# Reshaping a nanobody against a DUF5405 protein

The target is a DUF5405 domain-containing protein from Bacillales, and the sequence used here may be a single domain of it.

Target sequence: MNNTILKSNKNTYFVKYPINAHCEAEEILGYPITQLNDKNAGMFTFRTLMYVGLKYAGKVVPMEQAGDIMQEVIADKGMEYFTNEISKAISKSLTQQNNNTYKHNNGKKR

The binder is a nanobody (VHH) of 114 residues.

Starting sequence: QVQLQESGGGLVQAGGSLRLSCAASGSISKYANMGWYRQAPGKQREFVAISRVVGTLYAGSVKGRFTISRDNAKNTVYLQMNSLEPEDTAVYYCNVNDGDDDYWGQGTQVTVSA

In silico complex, binder last:
Amino acid sequence: MNNTILKSNKNTYFVKYPINAHCEAEEILGYPITQLNDKNAGMFTFRTLMYVGLKYAGKVVPMEQAGDIMQEVIADKGMEYFTNEISKAISKSLTQQNNNTYKHNNGKKR
Amino acid sequence: QVQLQESGGGLVQAGGSLRLSCAASGSISKYANMGWYRQAPGKQREFVAISRVVGTLYAGSVKGRFTISRDNAKNTVYLQMNSLEPEDTAVYYCNVNDGDDDYWGQGTQVTVSA
Repeated sequence: MNNTILKSNKNTYFVKYPINAHCEAEEILGYPITQLNDKNAGMFTFRTLMYVGLKYAGKVVPMEQAGDIMQEVIADKGMEYFTNEISKAISKSLTQQNNNTYKHNNGKKR
Repeated sequence: QVQLQESGGGLVQAGGSLRLSCAASGSISKYANMGWYRQAPGKQREFVAISRVVGTLYAGSVKGRFTISRDNAKNTVYLQMNSLEPEDTAVYYCNVNDGDDDYWGQGTQVTVSA
């Protein structure tokens, strides 16, 4: 699974959402990521997604630090940028899991 | 390869309504982000509405007047536009994104007369 890039003015961060990230987020949130909507996708939800996304891209940080990184990205690039990039990363993980289920990957990974 | 076809644009009086449709060819994940952007003459393309895995988002200028919806069985996203204003005049573009792949339609003209 390829990483998704989140940029601030000074830093580049990587996130990805393999199945274990989905499982861990669900445990923290109390509901699956696939049930996100505009009524439940608040700051706690996005901080949780940032935390697990960073962790499964190889950067394990405390939840508070994930919040600080989230704030840095939002301050520099805006909330729309941040939430769109997180959504793309989650969408990519769910699409790739479906494709791998139906396709054996003998030389075809996309 | 996904191809997008917008329809439903046209000329409408201020206060009127239009419904835009965007049909996608081929198989599209039900988790893909599908939405609408618009571009008025001499302005940059701007965000309108998007149906995302992390929830639906609207631009502030259209919130309460526009409603995005989708029919995953038909690979189609809709934009219901109510209470149209002359400032809504633009070419409206459909967008589909499932990660690194980004697909755009050719656009449909919406013109709102006073």

The target's site includes a helical stretch from Glu80 to Asn98, helical residues Phe46 and Leu49, and loop residues between Ile33 and Ala41. Numbering runs sequentially along each chain and follows no antibody scheme.

Every structure and binding verdict here comes from computation, not experiment. Each design makes swaps in the binder and is compared with the parent, the best design up to that point.

## The CDR loops along the target helix

Design 1. Is the Ala32Arg, Asp100Gln variant predicted to bind better or worse than the parent?

Result: Worse; predicted binding drops sharply. In the parent, CDR1's Ala32 grazes the target's Ser91, and CDR3's Asp100 forms a salt bridge with the target's Lys92. Neutral glutamine cannot keep that charge pair, which may matter, but the variant has no reliable pose to check.

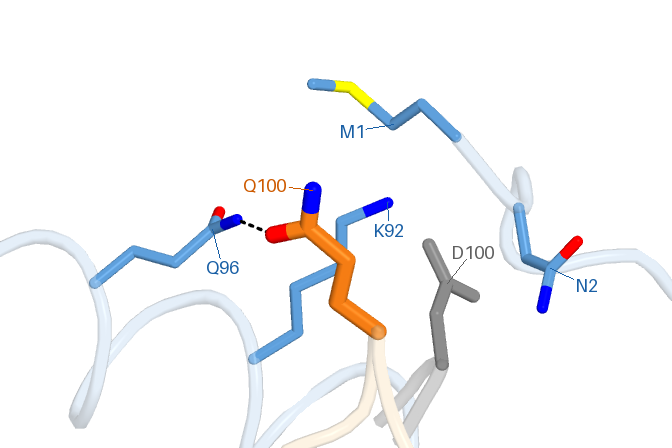
Asp100Gln near the target's Lys92 and Gln96, with the old side chain gray, the new one orange and target residues blue. Here and below, any dashes link polar atoms that lie close in one sampled model; the description keeps to bonds found in a majority of the models.

Design 2. Do Val53Ile, Gly55Ala and Thr56Pro make a better or a worse binder?

Result: A far worse binder, by prediction. In CDR2, Val53 lies against the target's Ile90 and hydrogen-bonds through its backbone to Ser87, while Gly55 and Thr56 skim the target's Asp38. The variant finds no dependable placement, perhaps because proline restricts the loop's backbone.

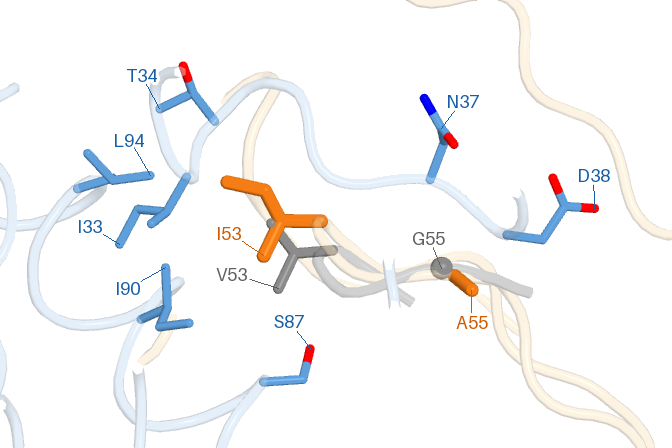
Val53Ile and Gly55Ala with the target's Asp38, Ser87 and Ile90.

Design 3. Do Val54Ile, Gly55Val and Leu57Ile improve predicted affinity?

Result: No, predicted affinity is much poorer. The parent's Val54 meets the target's Leu36, Phe46 and Ser87, Gly55 is near Asp38, and Leu57 rests against Glu80. These CDR2 swaps keep or add hydrophobic character, yet no convincing complex emerges, and the old contacts do not explain why.

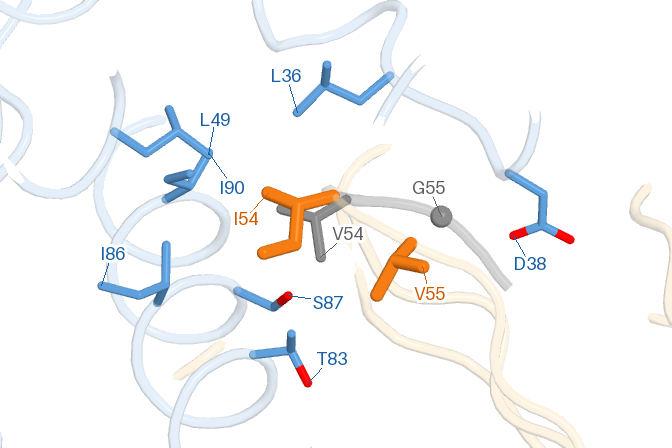
Val54Ile and Gly55Val among the target's Leu36, Asp38, Leu49 and Ser87.

## The hydrophobic patch and the polar contacts around it

Design 4. With Tyr31Phe and Asn97Tyr, should binding be better or worse?

Result: Much worse, as modelled. CDR1's Tyr31 touches the target's Thr34 and Leu94, with a backbone hydrogen bond to Ser91, and CDR3's Asn97 leans on the target's Lys88. One swap removes a hydroxyl and the other adds a bulky ring. With the pose uncertain, their effects cannot be separated.

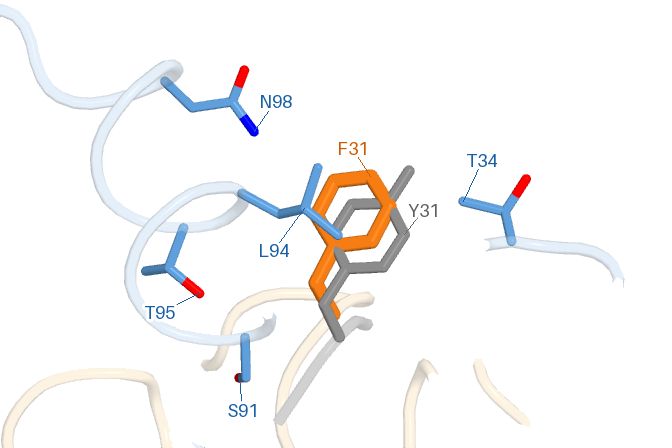
Tyr31Phe beside the target's Thr34, Ser91 and Leu94.

Design 5. Do Arg52Thr, Val54Ile and Asp100Gln make a better or a worse binder?

Result: A better predicted binder, and all three swaps carry forward. Ile54 keeps valine's contacts and also reaches the target's Leu49, Thr83 and Ile86, so its extra carbon seems to fill a largely hydrophobic patch more completely. Thr52 stays against the target's Ser87 but gives up arginine's hydrogen bonds to Thr83 and Asn84. Gln100 loses the salt bridge and only brushes the target's Lys92.

Elsewhere, the binder's Tyr31 gains packing with Ser91, and its Val53 loses the backbone bond to Ser87. Better packing may outweigh the lost polar contacts, though no swap can take the credit alone.

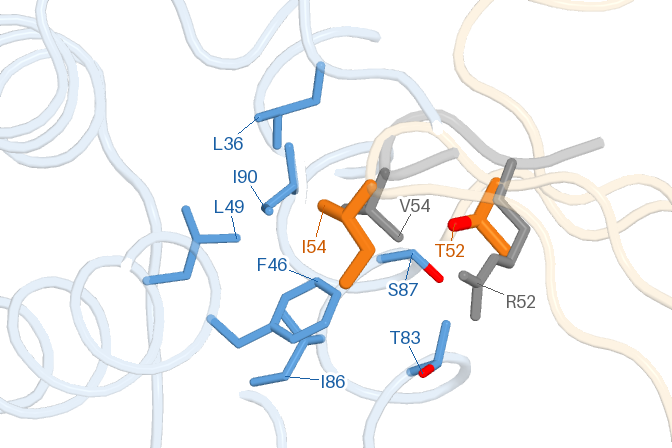
Val54Ile and Arg52Thr with the target's Leu36, Phe46, Leu49, Thr83 and Ile86.

Design 6. Do Ser29Asn, Gly55Phe, Thr56Asn and Asp98Val raise predicted affinity?

Result: No, it falls a long way. The parent's Ser29 and Gly55 make only glancing contact with the target. Thr56, however, now bonds to the target's Asp38 through both backbone and side chain, and Asp98's backbone bonds to Ser91. Disturbing these polar anchors could explain why no credible pose remains.

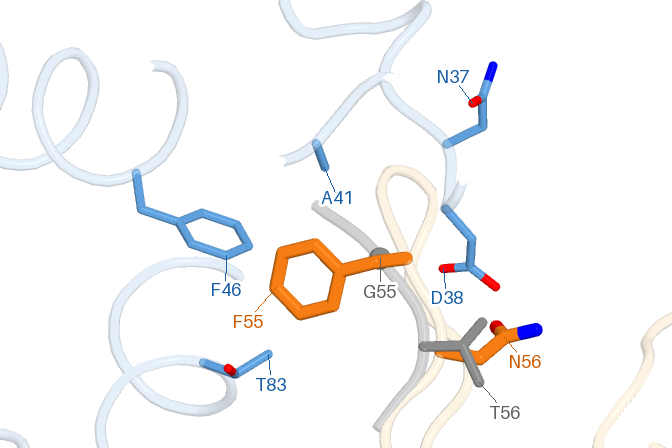
Gly55Phe and Thr56Asn laid onto the parent's pose, near the target's Asn37, Asp38 and Phe46.

Design 7. Is Ile54Val with Asp98Leu expected to bind better or worse?

Result: Worse; expected binding drops steeply. Valine shortens the side chain in the target's hydrophobic patch, and leucine removes a negative charge from the binder position that bonds to the target's Ser91. Either could contribute, and the variant cannot be placed with confidence.

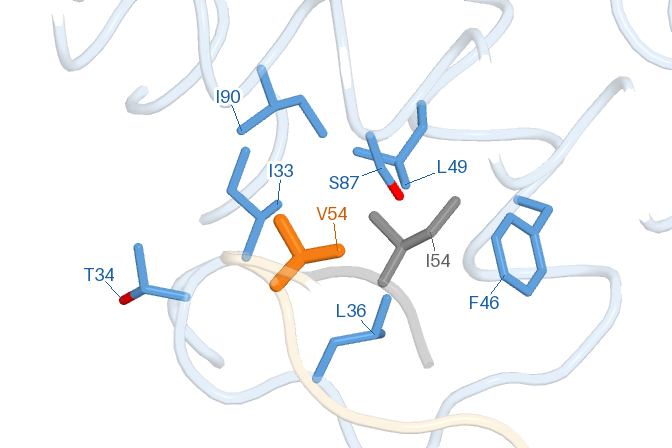
Ile54Val facing the target's Leu36, Phe46, Leu49 and Ile90.

Design 8. Do Asn97Trp and Gly99Glu turn the parent into a better or a worse binder?

Result: A much worse one in the model, with no trustworthy pose. The binder's Asn97 sits against the target's Lys88, and Gly99 lies lightly beside Lys88, Ser91 and Lys92. Glutamate might seem suited to those lysines, but CDR3 may lack room for the larger residues or need glycine's flexibility.

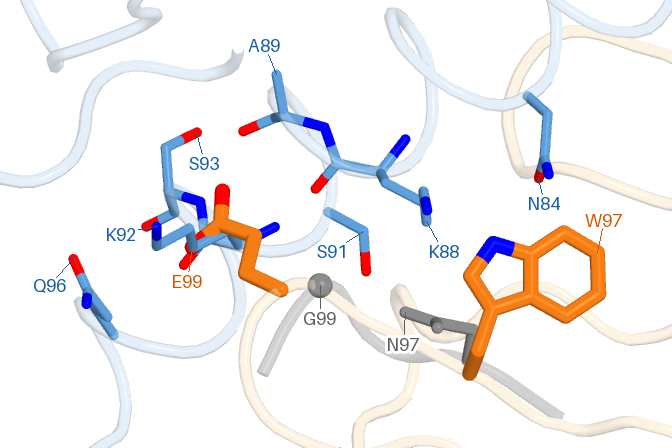
Asn97Trp and Gly99Glu laid onto the parent's pose, by the target's Lys88, Ser91 and Lys92.

Design 9. Do Ile54Glu, Thr56Asn, Leu57Glu and Gly99Trp give better predicted affinity?

Result: No, far poorer predicted affinity, and the binding geometry is unresolved. In the parent's pose, Glu54 would put a charge among the target's hydrophobic residues, and Glu57 would face the like-charged Glu80, where leucine touches Met79 and Glu80. Both look costly, although the swaps at Thr56 and Gly99 may contribute too.

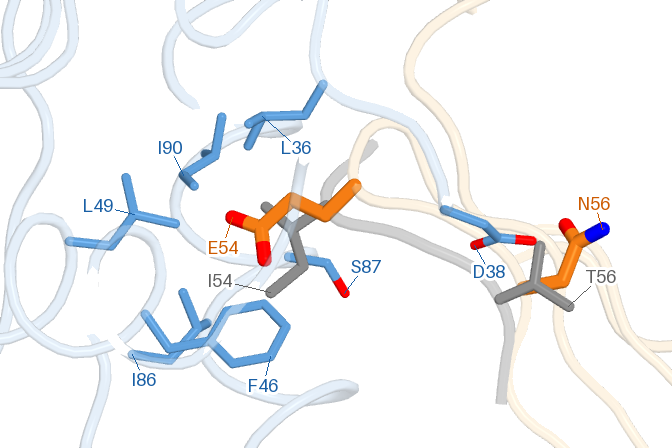
Ile54Glu and Thr56Asn laid onto the parent's pose, with the target's Leu36, Asp38, Phe46 and Leu49.

## The helix face at Thr83, Asn84 and Ser87

Design 10. Do Thr52Arg and Ile54Val leave predicted binding better or worse?

Result: Far worse, with no settled pose. The binder trades threonine at the target's Ser87 and isoleucine in the hydrophobic patch for the starting residues, leaving Gln100 as the only change from the start. This suggests that the gain in design 5 depends on one or both CDR2 swaps.

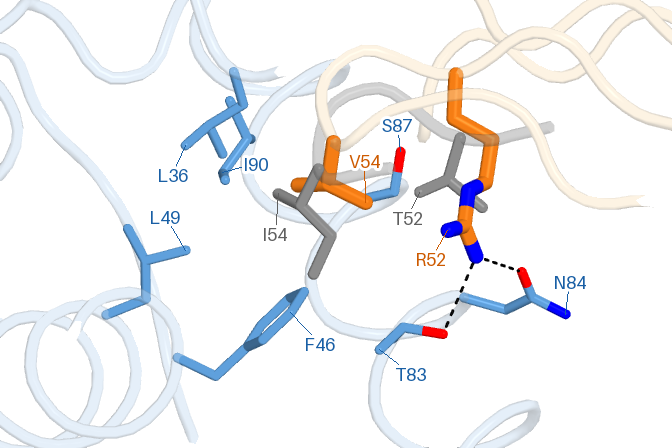
Ile54Val and Thr52Arg with the target's Leu36, Phe46, Thr83, Asn84 and Ser87.

Design 11. Do Ile50Met and Thr52Tyr make a better or a worse binder?

Result: A better binder, as computed, and it becomes the parent. Where threonine meets only the target's Ser87, Tyr52 spreads across Thr83, Asn84 and Ser87, plausibly because its flat ring can cover these small polar side chains. Met50 has no lasting target contact, whereas isoleucine grazed Asn84, but it could still act indirectly.

The binder's Tyr37 gains a hydrogen bond to the target's Glu80, and the binder's Asn33 moves its hydrogen bond from Ser87 to Ser91 while packing against Ser87. The binder's Tyr31 and Ile54 lose packing with Ser91 and Ser87, respectively.

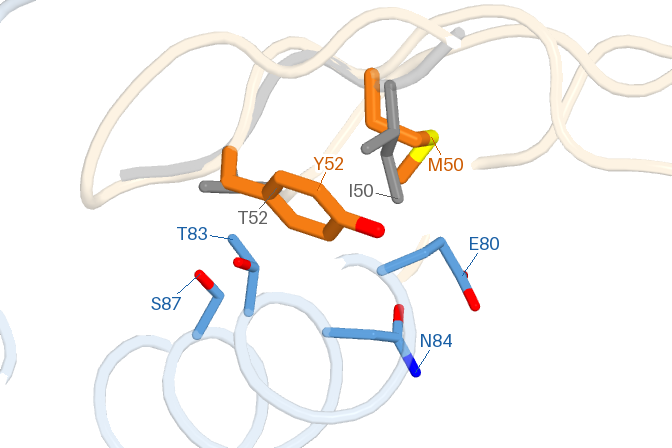
Thr52Tyr and Ile50Met beside the target's Glu80, Thr83, Asn84 and Ser87.

Design 12. Do Tyr52Val, Val53Asp, Gly55Arg and Leu57Pro strengthen predicted affinity?

Result: No, it is much weaker, and no firm pose is found. The binder loses its ring over the target's helix, takes on a charge beside the target's hydrophobic Ile90, and gains a long arginine near Asp38 and a rigid proline near Glu80. Any of these could unsettle CDR2.

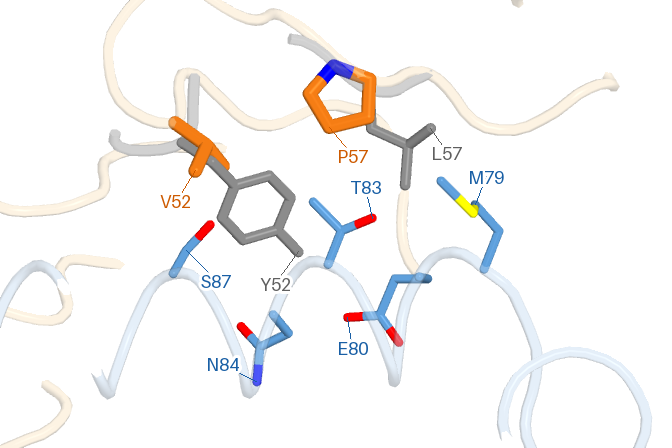
Tyr52Val and Leu57Pro laid onto the parent's pose, along the target's Met79, Glu80, Thr83 and Ser87.

Design 13. Should the Tyr52Asn, Ile54Phe, Gly99Leu variant bind better or worse?

Result: Worse; modelled binding drops heavily. Asparagine offers less surface to the target's helix, phenylalanine may be too bulky for the patch at the target's Leu36 and Phe46, and leucine could crowd CDR3. These remain guesses, since the pose is unreliable.

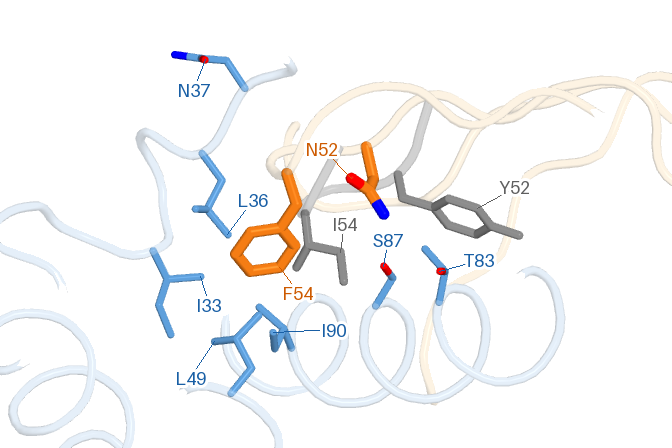
Ile54Phe and Tyr52Asn laid onto the parent's pose, with the target's Leu36, Leu49, Thr83 and Ser87.

Design 14. Do Ser29Gly, Ile54Val and Leu57Phe make a better or a worse binder?

Result: A far worse predicted binder. Val54 holds the target's Leu36 and Phe46 but no longer reaches Leu49, Thr83 or Ile86, consistent with an underfilled patch. Gly29 loses serine's contact with the target's Thr95. Phe57 shifts from the target's Met79 and Glu80 to Phe46 and Thr83, and the binder's Tyr37 loses its bond to Glu80.

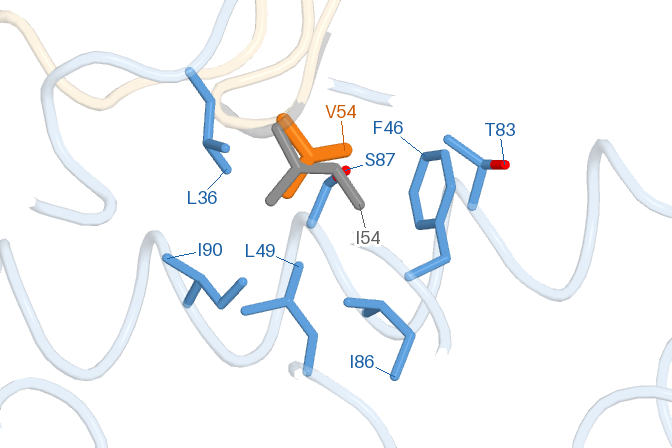
Ile54Val with the target's Leu36, Phe46, Leu49, Thr83 and Ile86.

Design 15. Do Ser29Asp, Tyr52Gln and Gly99Pro give better predicted affinity?

Result: No, much poorer predicted affinity. Asp29 hydrogen-bonds to the target's Thr95, Gln52 bonds to Thr83 while leaving Asn84, and Pro99 presses against Lys88 and Lys92. The binder's Asn33 gains bonds to Asn84 but stops packing against Ser87. Its Tyr31 now packs against Ser91, losing both the backbone bond there and contact with Thr34. The contacts do not clearly explain so large a drop, but new hydrogen bonds evidently guarantee nothing.

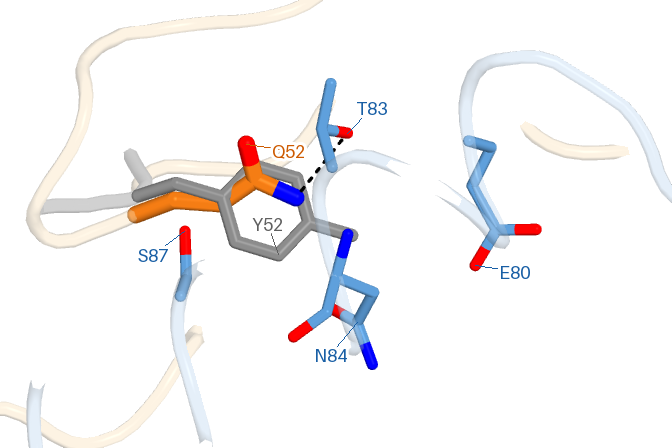
Tyr52Gln near the target's Thr83, Asn84 and Ser87.

## CDR1 and the CDR2 stretch facing Asp38 and Glu80

Design 16. With Tyr31Asn, Ile54Val, Gly99Leu and Gln100Asp, is predicted binding better or worse?

Result: Much worse, and the complex is poorly defined. The binder gives up its ring against the target's Thr34 and Leu94, shortens its side chain in the hydrophobic patch and replaces the flexible Gly99. Asp100 could in principle pair with the target's Lys92 again, but it does not rescue this combination.

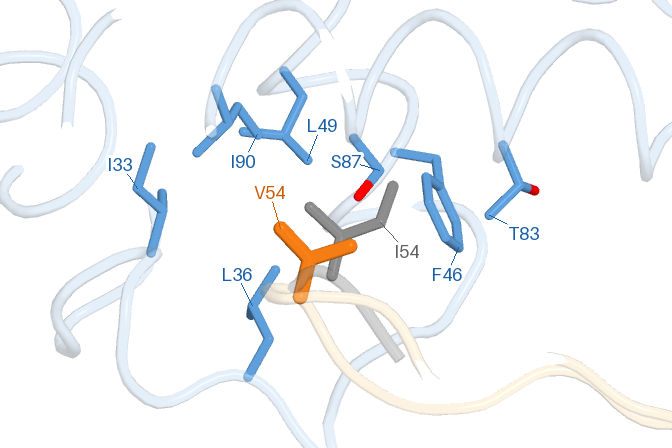
Ile54Val among the target's Leu36, Phe46, Leu49 and Ile90.

Design 17. Do Tyr52Trp, Gly55Arg, Leu57Ile and Gln100Met make a better or a worse binder?

Result: A far worse binder, by computation. The parent's Tyr52 and Leu57 lie along the target's helix, while Gly55 and Gln100 hardly reach the target's Asp38 and Lys92. Tryptophan or arginine may be too large here, but there is no secure pose to confirm it.

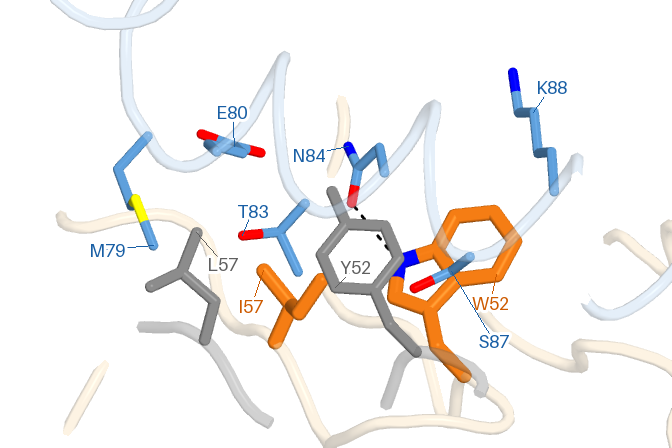
Tyr52Trp and Leu57Ile along the target's Met79, Glu80, Thr83, Asn84 and Ser87.

Design 18. Do Ala32Arg, Tyr52Thr, Gly55Val and Leu57Ile improve predicted affinity?

Result: Yes, predicted affinity is better, and all four swaps are kept. Val55 packs against the target's Asp38 and Phe46, where glycine only skimmed Asp38. Ile57 leaves the target's Met79 and covers Glu80, Thr83 and Asn84, taking over surface vacated by tyrosine. The smaller Thr52 hydrogen-bonds to the target's Ser87, and Arg32, like alanine, only grazes Ser91.

The binder's Val53 and Ile54 gain contact with Ser91 and Ser87, respectively. Its Tyr31 trades the target's Thr34 for Asn98, and its Asn33 loses its hold on Ser87 and Ser91. Design 3 has the same Ile54, Val55 and Ile57 and fares poorly, so they seem to depend on context, perhaps on having threonine rather than arginine at position 52.

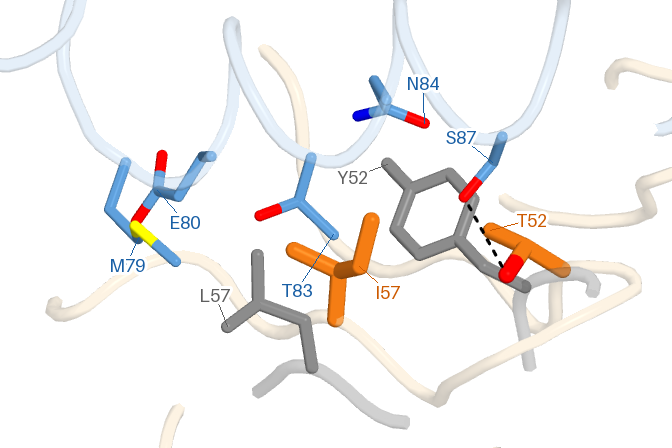
Tyr52Thr and Leu57Ile with the target's Glu80, Thr83, Asn84 and Ser87.

Design 19. Is the Asn33Gln, Ile54Leu, Thr56Asn variant expected to bind better or worse?

Result: Worse; expected binding drops sharply. Leu54 keeps the target's Leu36, Ser87 and Ile90 but loses Phe46, as does the binder's Val55. Asn56 retains only the backbone bond to the target's Asp38, and Ile57 leaves Glu80. Gln33 packs more closely against the target's Ser87 and Ser91, and Val53 gains Ser87, apparently too little to compensate. Side-chain shape seems to matter even when size barely changes.

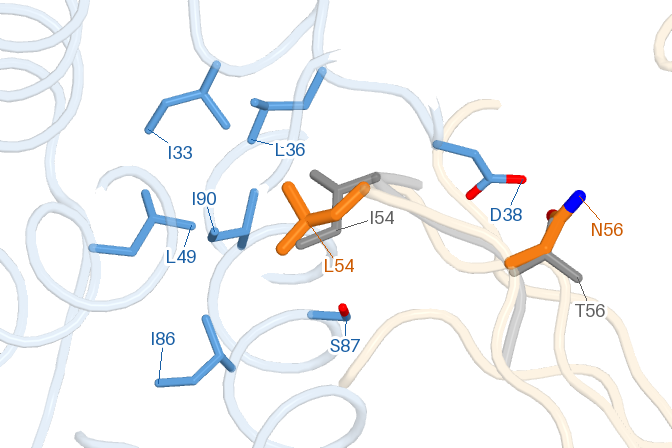
Ile54Leu and Thr56Asn with the target's Leu36, Asp38, Ser87 and Ile90.

## The whole interface

Design 18 is the best overall, with a confidently modelled interface and far better predicted binding than the start. It carries Ala32Arg, Ile50Met, Arg52Thr, Val54Ile, Gly55Val, Leu57Ile and Asp100Gln.

Final sequence: QVQLQESGGGLVQAGGSLRLSCAASGSISKYRNMGWYRQAPGKQREFVAMSTVIVTIYAGSVKGRFTISRDNAKNTVYLQMNSLEPEDTAVYYCNVNDGQDDYWGQGTQVTVSA

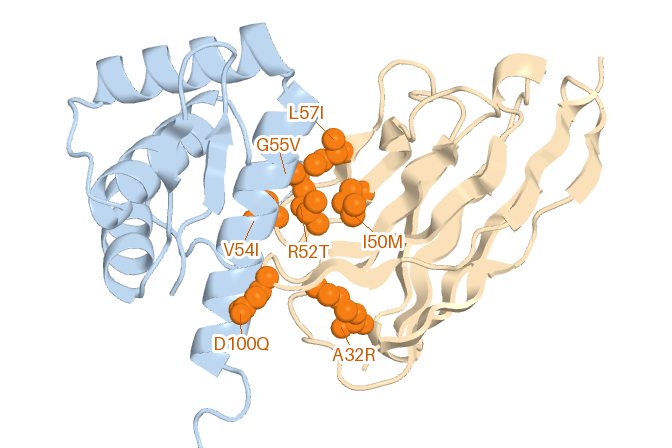
The final complex, with the target pale blue, the binder pale orange and side chains that differ from the start as orange spheres.

What does this target want from a binder?

The predictions favor a CDR2 of compact, branched side chains. Ile54 sits against the target's Leu36, Phe46 and Ile90, flanked by Val53 at Ile90 and Val55 at Phe46, with Ile57 along the helix. Thr52 and Thr56 supply hydroxyls to the target's Ser87 and Asp38. Tyrosine also serves at position 52, in a design with Leu57.

Around this core, the favored design keeps Ser29 at the target's Thr95, Tyr31 at Leu94, Asn97 at Lys88 and Asp98's backbone at Ser91 and Lys92. Framework residues Phe47 and Gly60 meet the target's Glu80, and Gln100 bonds to Gln96 with no salt bridge to Lys92.

The predictions disfavor designs that replace the binder's Ile54, Thr56 or Gly99, put charges or proline into CDR2, or add large hydrophobic residues at 97 or 98. Because these swaps are tested in groups, the evidence supports combinations more firmly than any single residue.